# Side-chain preferences at a nanobody interface with PqqD

The target is coenzyme PQQ synthesis protein D (PqqD) from Micrococcaceae: MRKNTTRTVEAGDVFQPSPKITFNVDDDGVTVFDARGGTYWRGNATAADVMAAIEQNLQVGDVVDKISESYGVDPHRVRRDVHALIGELQQSGIIRRVSL

The starting binder is a nanobody (VHH): QVQLQESGGGTVQPGGSLKLSCSAAPENGLRIDLMGWFRQAPGQEREFVAGIDLRTGITYYADSVKGRFTISRDNAMNAVYLQMNSVKAEDTAVYYCAAMALEYTGGSGPATRYWGQGTQVTVSS

The predicted pose of the binder on its target:
């Protein structure tokens, strides 16, 4: 059983932006720039809200609750989408898990 | 598709200055979010030099050029400029203008990078 190696996103996890990442929120979402690699990533309004919550050091479960309340959407659906987005952001090197 | 036209390359002495220019011609209403410069020396990977967000004017620099190079924009001309001051031998490279534009899908993801043909900068005594 190799659960510790999968990097599965869990409700109790806390993430933070990676070093040297700059992001900017605009009317349509968020843009992210990584100065070391010169890479550019763009997210929608939901991604902007997730990035803002991550910057506040919220647990993933709290991020899900905050977004579900803000949009009036079923928390189970929001959880799935937020967990997938956080996984993508982690794989792209934009955010990283905080160890406890 | 984005067509990019660089100019201003050439030979410059160490400690000297040079200004590069790039204009962009995007096709099909493609919105360019960021323009900038990369460089590639022989046998090296293309590396980021400087960039500017075309909506906000926020600038980005590689550590190796901070304080020596300045990127600027002219949105009316759809152009960006790289002022290279206090140049060093290690600045010798082909400089590529780059544009970064998002797909029209409306989703999240990395921007597509479009490249110019490059302009040679040579720092030589």
């Amino acid at each position: 059983m190799r659960k510790n190696t999968t990097r599965t996103v869990e409700a109790g996890d806390v993430f933070q932006p990676s070093p040297k990442i700059t992001f900017n929120v605009d009317d349509d979402g968020v843009t992210v720039f990584d100065a070391r690699g010169g890479t550019y990533w763009r997210g929608n309004a939901t991604a902007a809200d997730v990035m803002a919550a991550i910057e506040q050091n919220l647990q993933v479960g709290d991020v899900v609750d905050k977004i579900s309340e803000s949009y009036g959407v079923d928390p189970h659906r929001v959880r799935r989408d937020v967990h997938a987005l956080i996984g993508e952001l982690q794989q792209s090197g934009i955010i990283r898990r905080v160890s406890l | 598709q984005v067509q990019l036209q660089e100019s201003g390359g050439g030979t410059v002495q160490p400690g000297g200055s040079l200004k590069l220019s790039c204009s962009a011609a995007p096709e099909n209403g493609l919105r360019i979010d960021l323009m900038g410069w990369f460089r590639q020396a022989p046998g090296q990977e293309r590396e980021f030099v400087a960039g500017i967000d075309l909506r906000t004017g926020i600038t980005y620099y590689a550590d190796s050029v901070k304080g020596r190079f300045t990127i600027s924009r002219d949105n009316a001309m759809n152009a960006v400029y790289l002022q290279m001051n206090s140049v060093k031998a290690e600045d010798t490279a082909v400089y590529y203008c780059a544009a970064m534009a998002l797909e029209y899908t409306g989703g999240s993801g990395p921007a597509t990078r479009y490249w110019g043909q490059g302009t040679q900068v040579t720092v030589s005594s």

The site centres on the target strand bearing Y40, W41 and R42, which the binder's CDR3 loop joins through backbone hydrogen bonds. CDR1, CDR2 and the framework cover target F33, while binder R31 and R55 form salt bridges with target D28 and D26. Numbering is sequential along each chain and follows no antibody scheme.

All structures and mutation effects here are inferred from computation, and none is measured. Each mutant is built on and compared with the current lead, initially the starting design.

## CDR3 and CDR1 at the central strand

A to L at position 111 lowers predicted affinity. In the lead, binder A111 rests against target Y40 and shares a backbone hydrogen bond with it. The mutant cannot be placed reliably, so its contacts are unknown, but leucine may be too bulky where the two backbones meet.

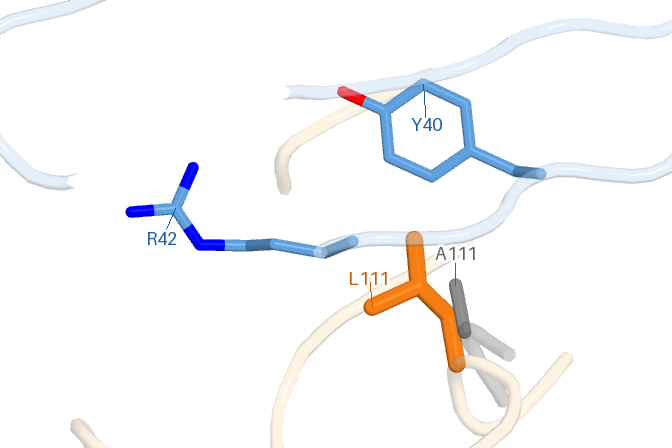
A to L at position 111 near target Y40 and R42, overlaid on the lead's pose, with the old side chain gray, the new one orange and target residues blue. In every panel, a dashed line is a polar contact in that particular model; the text counts only contacts that most of the models share.

A mutant combining L to P at position 34, L to T at position 102 and G to P at position 109 underperforms in silico. Binder L34 normally contacts target F33 and Y40, L102 lies against target R42, and G109 bonds to the R42 backbone. No dependable pose emerges. Proline lacks an amide hydrogen and could disrupt backbone pairing, although no single mutation can be blamed.

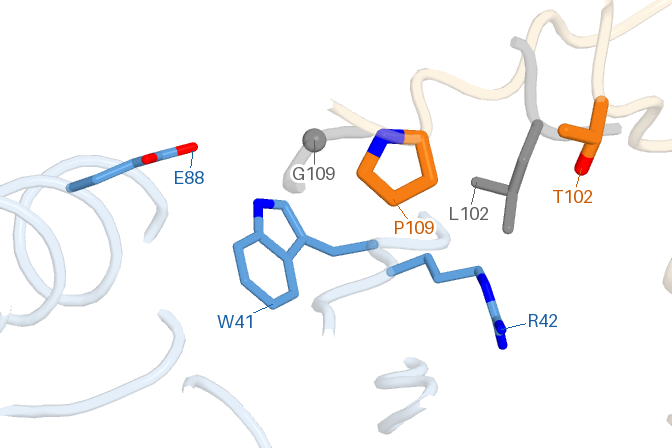
G to P at position 109 and L to T at position 102, overlaid on the lead's pose near target W41, R42 and E88.

## CDR2 and the target's aromatic residues

With Y to Q at position 60, the modelled interface deteriorates. Binder Y60 lies across target T22 and F33 and hydrogen-bonds to N24. Glutamine's placement is uncertain; it can still form hydrogen bonds, but probably cannot replace the ring's broad packing surface.

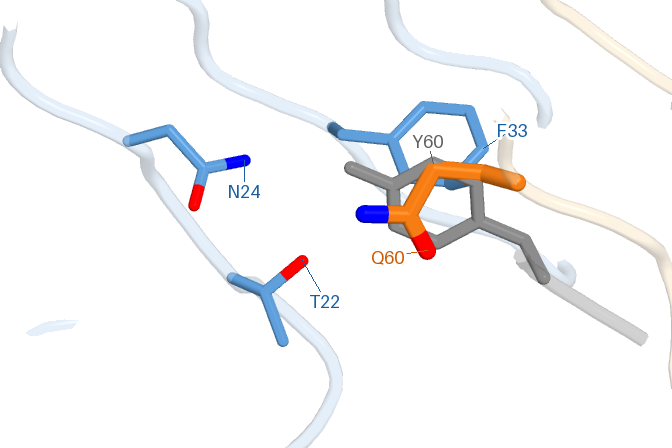
Y to Q at position 60, with target T22, N24 and F33.

D to H at position 53 gives lower predicted affinity. Binder D53 only grazes target T31 and Y40, and the mutant has no settled pose, so the contacts do not explain the loss.

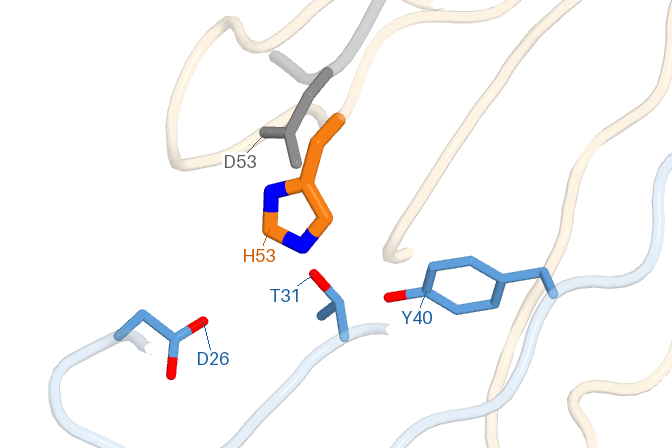
D to H at position 53, with target D26, T31 and Y40.

## Around target Y40 and R42

The mutant carrying L to E at position 102 underperforms in silico. Binder L102 leans on target R42, and although glutamate could in principle pair with arginine, no reliable pose supports such a bridge. The position may instead suit a nonpolar group against the arginine's hydrocarbon stem.

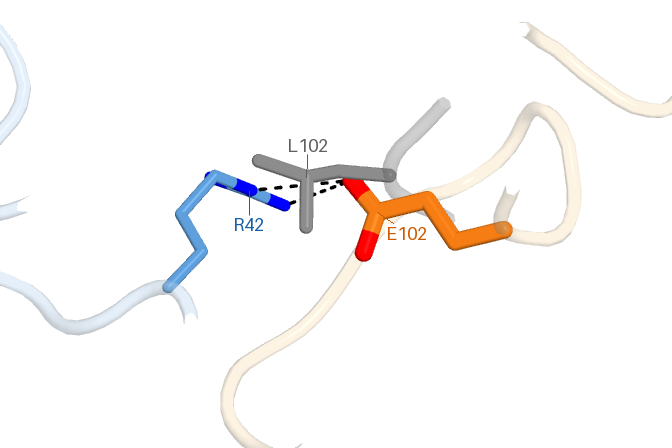
L to E at position 102, beside target R42.

Predicted affinity falls when D to W at position 33, L to E at position 102 and G to Y at position 109 are made together. The original residues touch target Y40, touch R42 and bond to the R42 backbone, respectively. The new contacts are unresolved, and because E102 is unfavorable alone, the result says little about either aromatic residue.

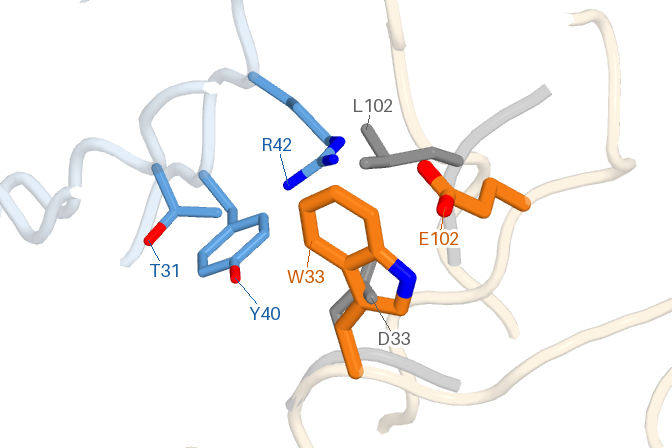
D to W at position 33 and L to E at position 102, overlaid on the lead's pose near target T31, Y40 and R42.

On its own, D to S at position 33 worsens the modelled interface. Binder D33 sits against target Y40, whereas serine cannot be located with confidence. The smaller, neutral side chain may give up both packing and a useful negative charge near target R42.

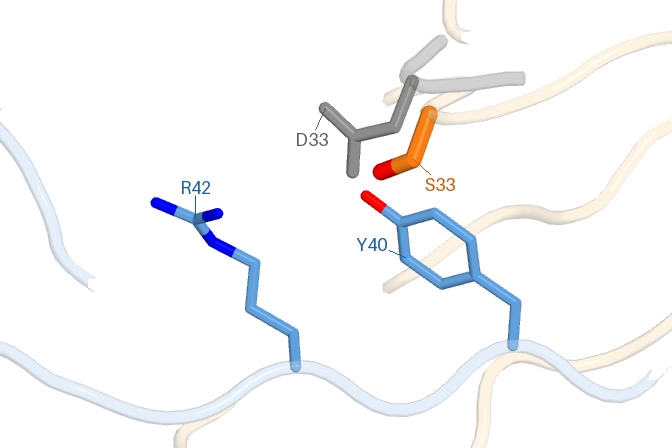
D to S at position 33, with target Y40 and R42.

Combining L to D at position 102, G to E at position 109 and A to P at position 111 lowers predicted affinity. In the lead, binder L102 contacts target R42, while G109 and A111 pair with the backbone of R42 and Y40. The mutant's arrangement is unclear; disturbed pairing and lost nonpolar contact are both plausible causes.

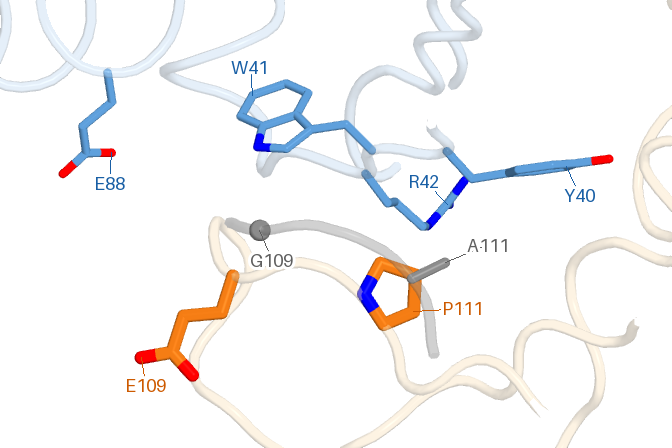
A to P at position 111 and G to E at position 109, with target Y40, W41, R42 and E88.

A mutant with R to N at position 31, L to Y at position 102 and A to L at position 111 underperforms in silico. It removes the charge that links binder R31 to target D28 and enlarges the residues facing target R42 and Y40, yielding no trustworthy pose. L111, already unfavorable alone, could be enough to explain this.

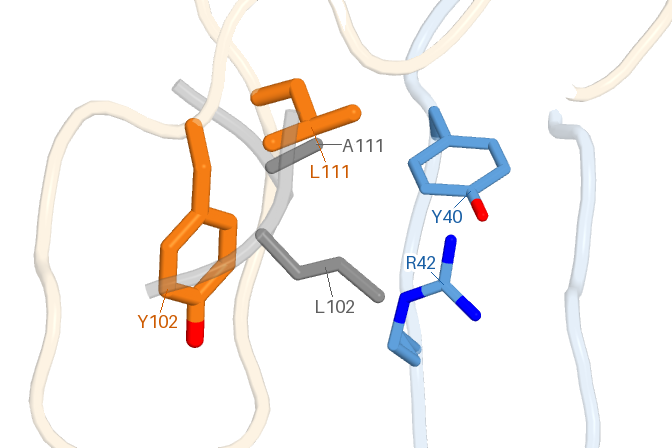
A to L at position 111 and L to Y at position 102, with target Y40 and R42.

## CDR3 near target W41 and the helices

The modelled interface deteriorates with Y to L at position 60, G to L at position 107 and G to A at position 109. Binder Y60 loses the hydroxyl available to target N24, and side chains appear on G107, which skims target R42, and G109, which bonds to its backbone. The new geometry is undetermined. Losing the tyrosine may contribute, as the glutamine mutant suggests.

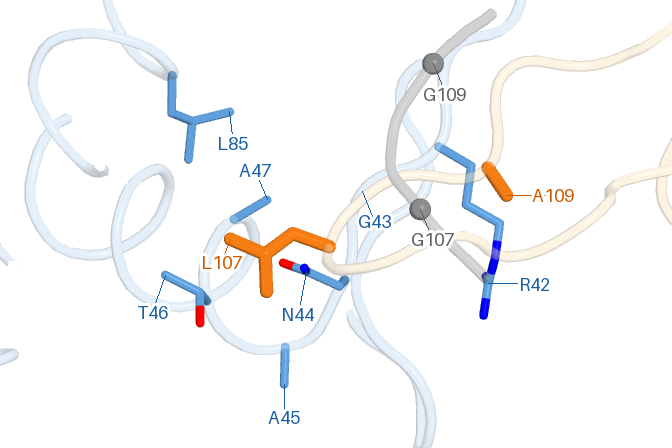
G to L at position 107 and G to A at position 109, overlaid on the lead's pose near target R42 through A47 and L85.

Together, S to A at position 108, P to E at position 110 and T to E at position 112 reduce predicted affinity. Binder S108 and P110 both contact target W41, S108 also bonds to the target N44 backbone, and T112 has no consistent partner. Without a reliable pose, one possibility is that glutamate is a poor neighbour for the tryptophan ring.

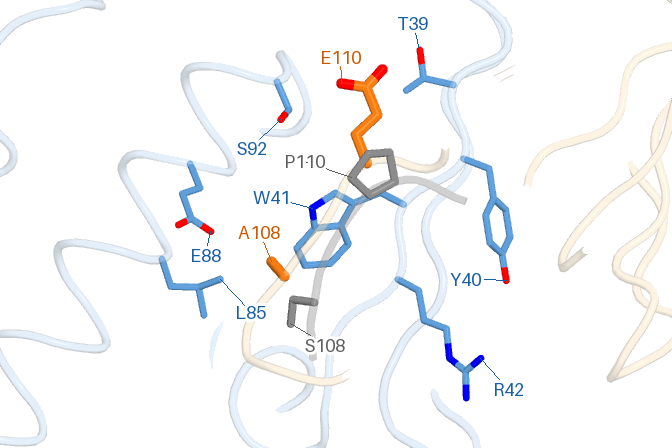
S to A at position 108 and P to E at position 110, with target residues including W41, L85, E88 and S92.

The mutant with L to V at position 102, G to Y at position 107 and P to L at position 110 outperforms the starting design in silico and becomes the current lead. Where G107 only skimmed target R42, Y107 pairs with the N44 backbone, lies against the helical residues T46 and D81, and hydrogen-bonds to D81. Binder V102 touches target Y40 as well as R42, and L110 retains the contact with W41.

Elsewhere, binder Y104 gains contact with target R42 and G43, while binder M100 leaves target Y40 and S108 loses its bond to N44. The reach onto the helices is a plausible source of the gain, but the three mutations are not separated.

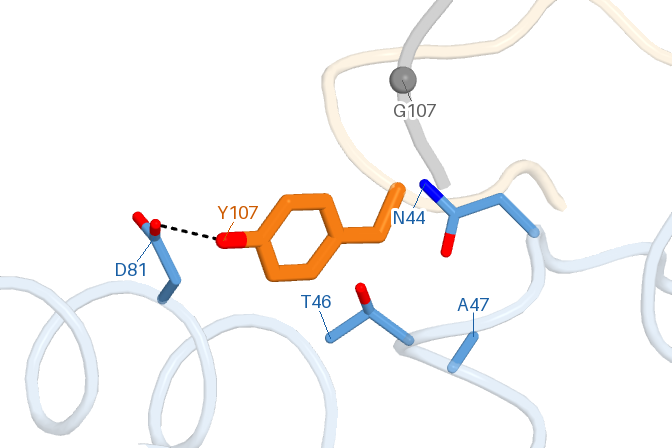
G to Y at position 107, with the previous binder overlaid on the new pose near target N44, T46, A47 and D81.

## CDR3 at either end of the central strand

R to L at position 113 sharply lowers predicted affinity. In the current lead, binder R113 hydrogen-bonds to the backbone of target G37. A leucine side chain cannot donate such a bond, and the mutant finds no convincing pose, suggesting that this polar contact helps hold the end of CDR3.

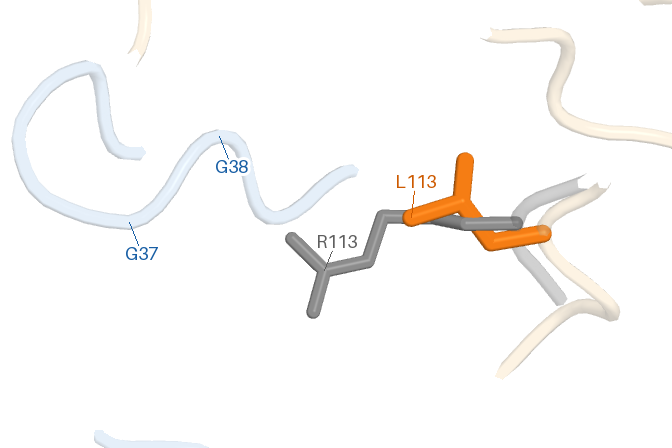
R to L at position 113, overlaid on the lead's pose near target G37 and G38.

With V to T at position 102, Y to F at position 107 and R to T at position 113, the modelled interface deteriorates greatly. These mutations put a polar group beside target Y40 and R42, remove the hydroxyl available to D81, and shorten the residue that reaches G37. The resulting contacts are unknown. Loss of binder R113 might suffice, so the value of the hydroxyl remains open.

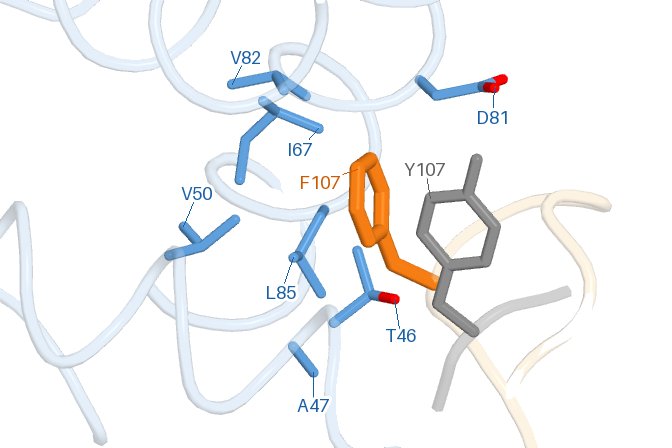
Y to F at position 107, with target residues including T46, A47, D81 and L85.

S to G at position 108 raises predicted affinity and is carried forward. Binder S108 had rested on target W41 and hydrogen-bonded to W41 and E88, whereas glycine only brushes those residues, R42 and G43. Binder Y107, however, gains contact with target L85. Glycine's backbone freedom may let the neighbouring ring settle against the helix, outweighing the lost bonds.

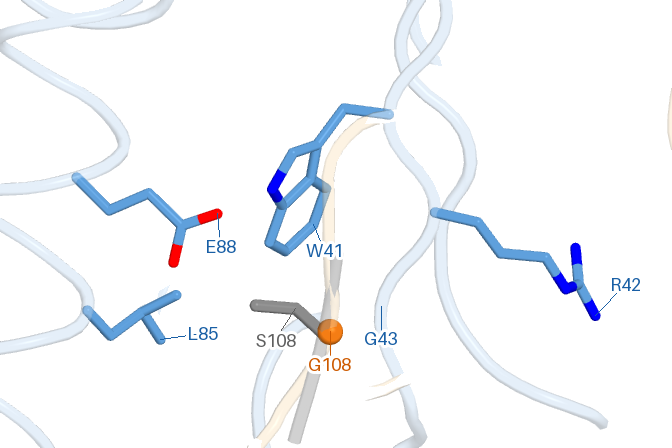
S to G at position 108, with target W41, R42, G43, L85 and E88.

The modelled interface improves with Y to N at position 104, and this mutant becomes the current lead. Binder Y104 had bonded to target R42 and covered R42, G43 and N44; N104 makes no lasting contact. Target R42 now touches binder D33, forms a hydrogen bond with the V102 backbone, and no longer lies close to the positive charge of binder R55. Removing the ring may free R42 to adopt a more favorable position.

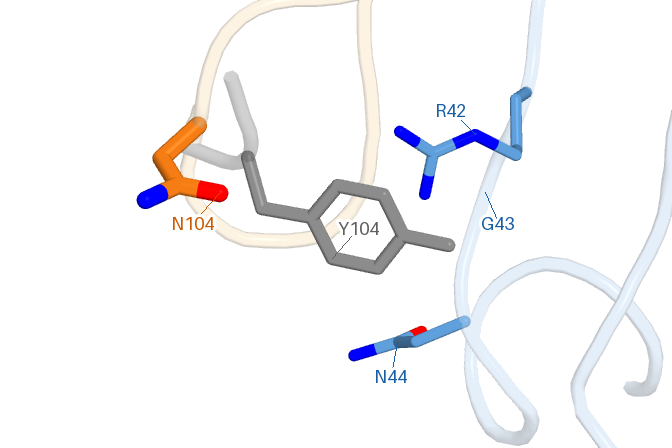
Y to N at position 104, with target R42, G43 and N44.

## CDR1 against target F33 and Y40

The mutant with L to R at position 34 underperforms by a wide margin in silico. Binder L34 lies against the rings of target F33 and Y40. Arginine has no well-defined placement, and burying its long, charged side chain on this largely nonpolar patch is probably costly.

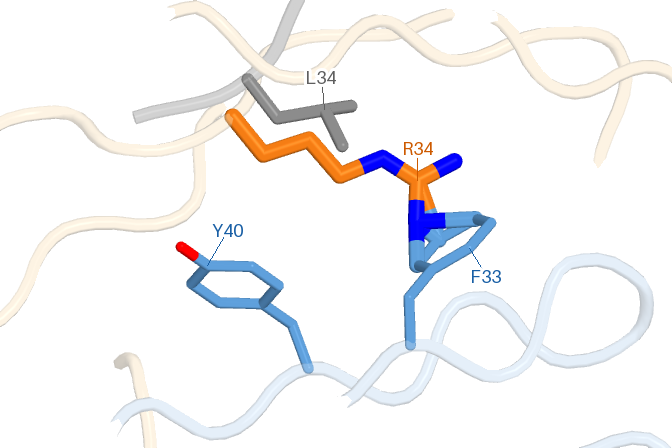
L to R at position 34, with target F33 and Y40.

## The whole interface

The best design carries V102, N104, Y107, G108 and L110. Its predicted affinity is far higher than that of the starting design, and its interface is modelled with moderate confidence.

Final sequence: QVQLQESGGGTVQPGGSLKLSCSAAPENGLRIDLMGWFRQAPGQEREFVAGIDLRTGITYYADSVKGRFTISRDNAMNAVYLQMNSVKAEDTAVYYCAAMAVENTGYGGLATRYWGQGTQVTVSS

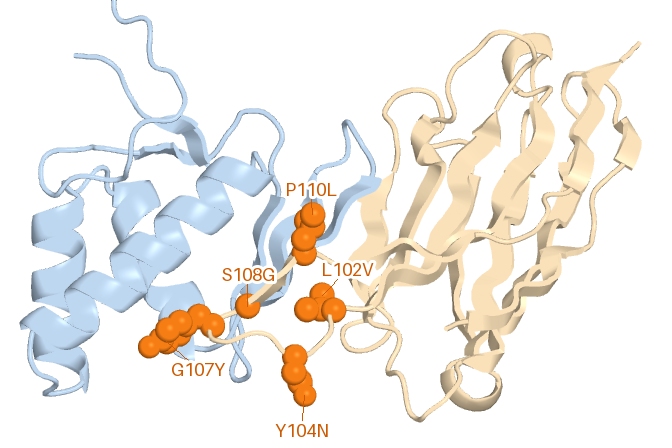
The final complex, with the target pale blue, the binder pale orange and side chains that differ from the start shown as orange spheres.

The predictions favor a CDR3 that pairs with the backbone of target Y40 and R42 through small residues, A111 and G109, with nonpolar V102 and L110 covering the strand's side chains. Binder Y107, beside a flexible G108, extends the interface to target T46, D81 and L85, although its benefit is seen only together with V102 and L110. At position 104, asparagine is preferred to tyrosine, apparently leaving room for target R42.

Around target F33, the favored binder offers nonpolar L34, aromatic Y60 and framework F48. Its polar contacts come from D33 pairing with target R42, D53 bonding to target Y40, R55 bridging to target D26 and D28, and R113 reaching the target backbone at G37 and G38.

The predictions argue against arginine at position 34, glutamate at 102 and bulk at 111, and against the tested replacements of D33, D53, Y60 and R113. Proline at the backbone-pairing positions is also suspect, though it appears only in combined mutants. At positions 104 and 108, they favor giving up direct contacts, seemingly so that neighbouring residues can fit the target better.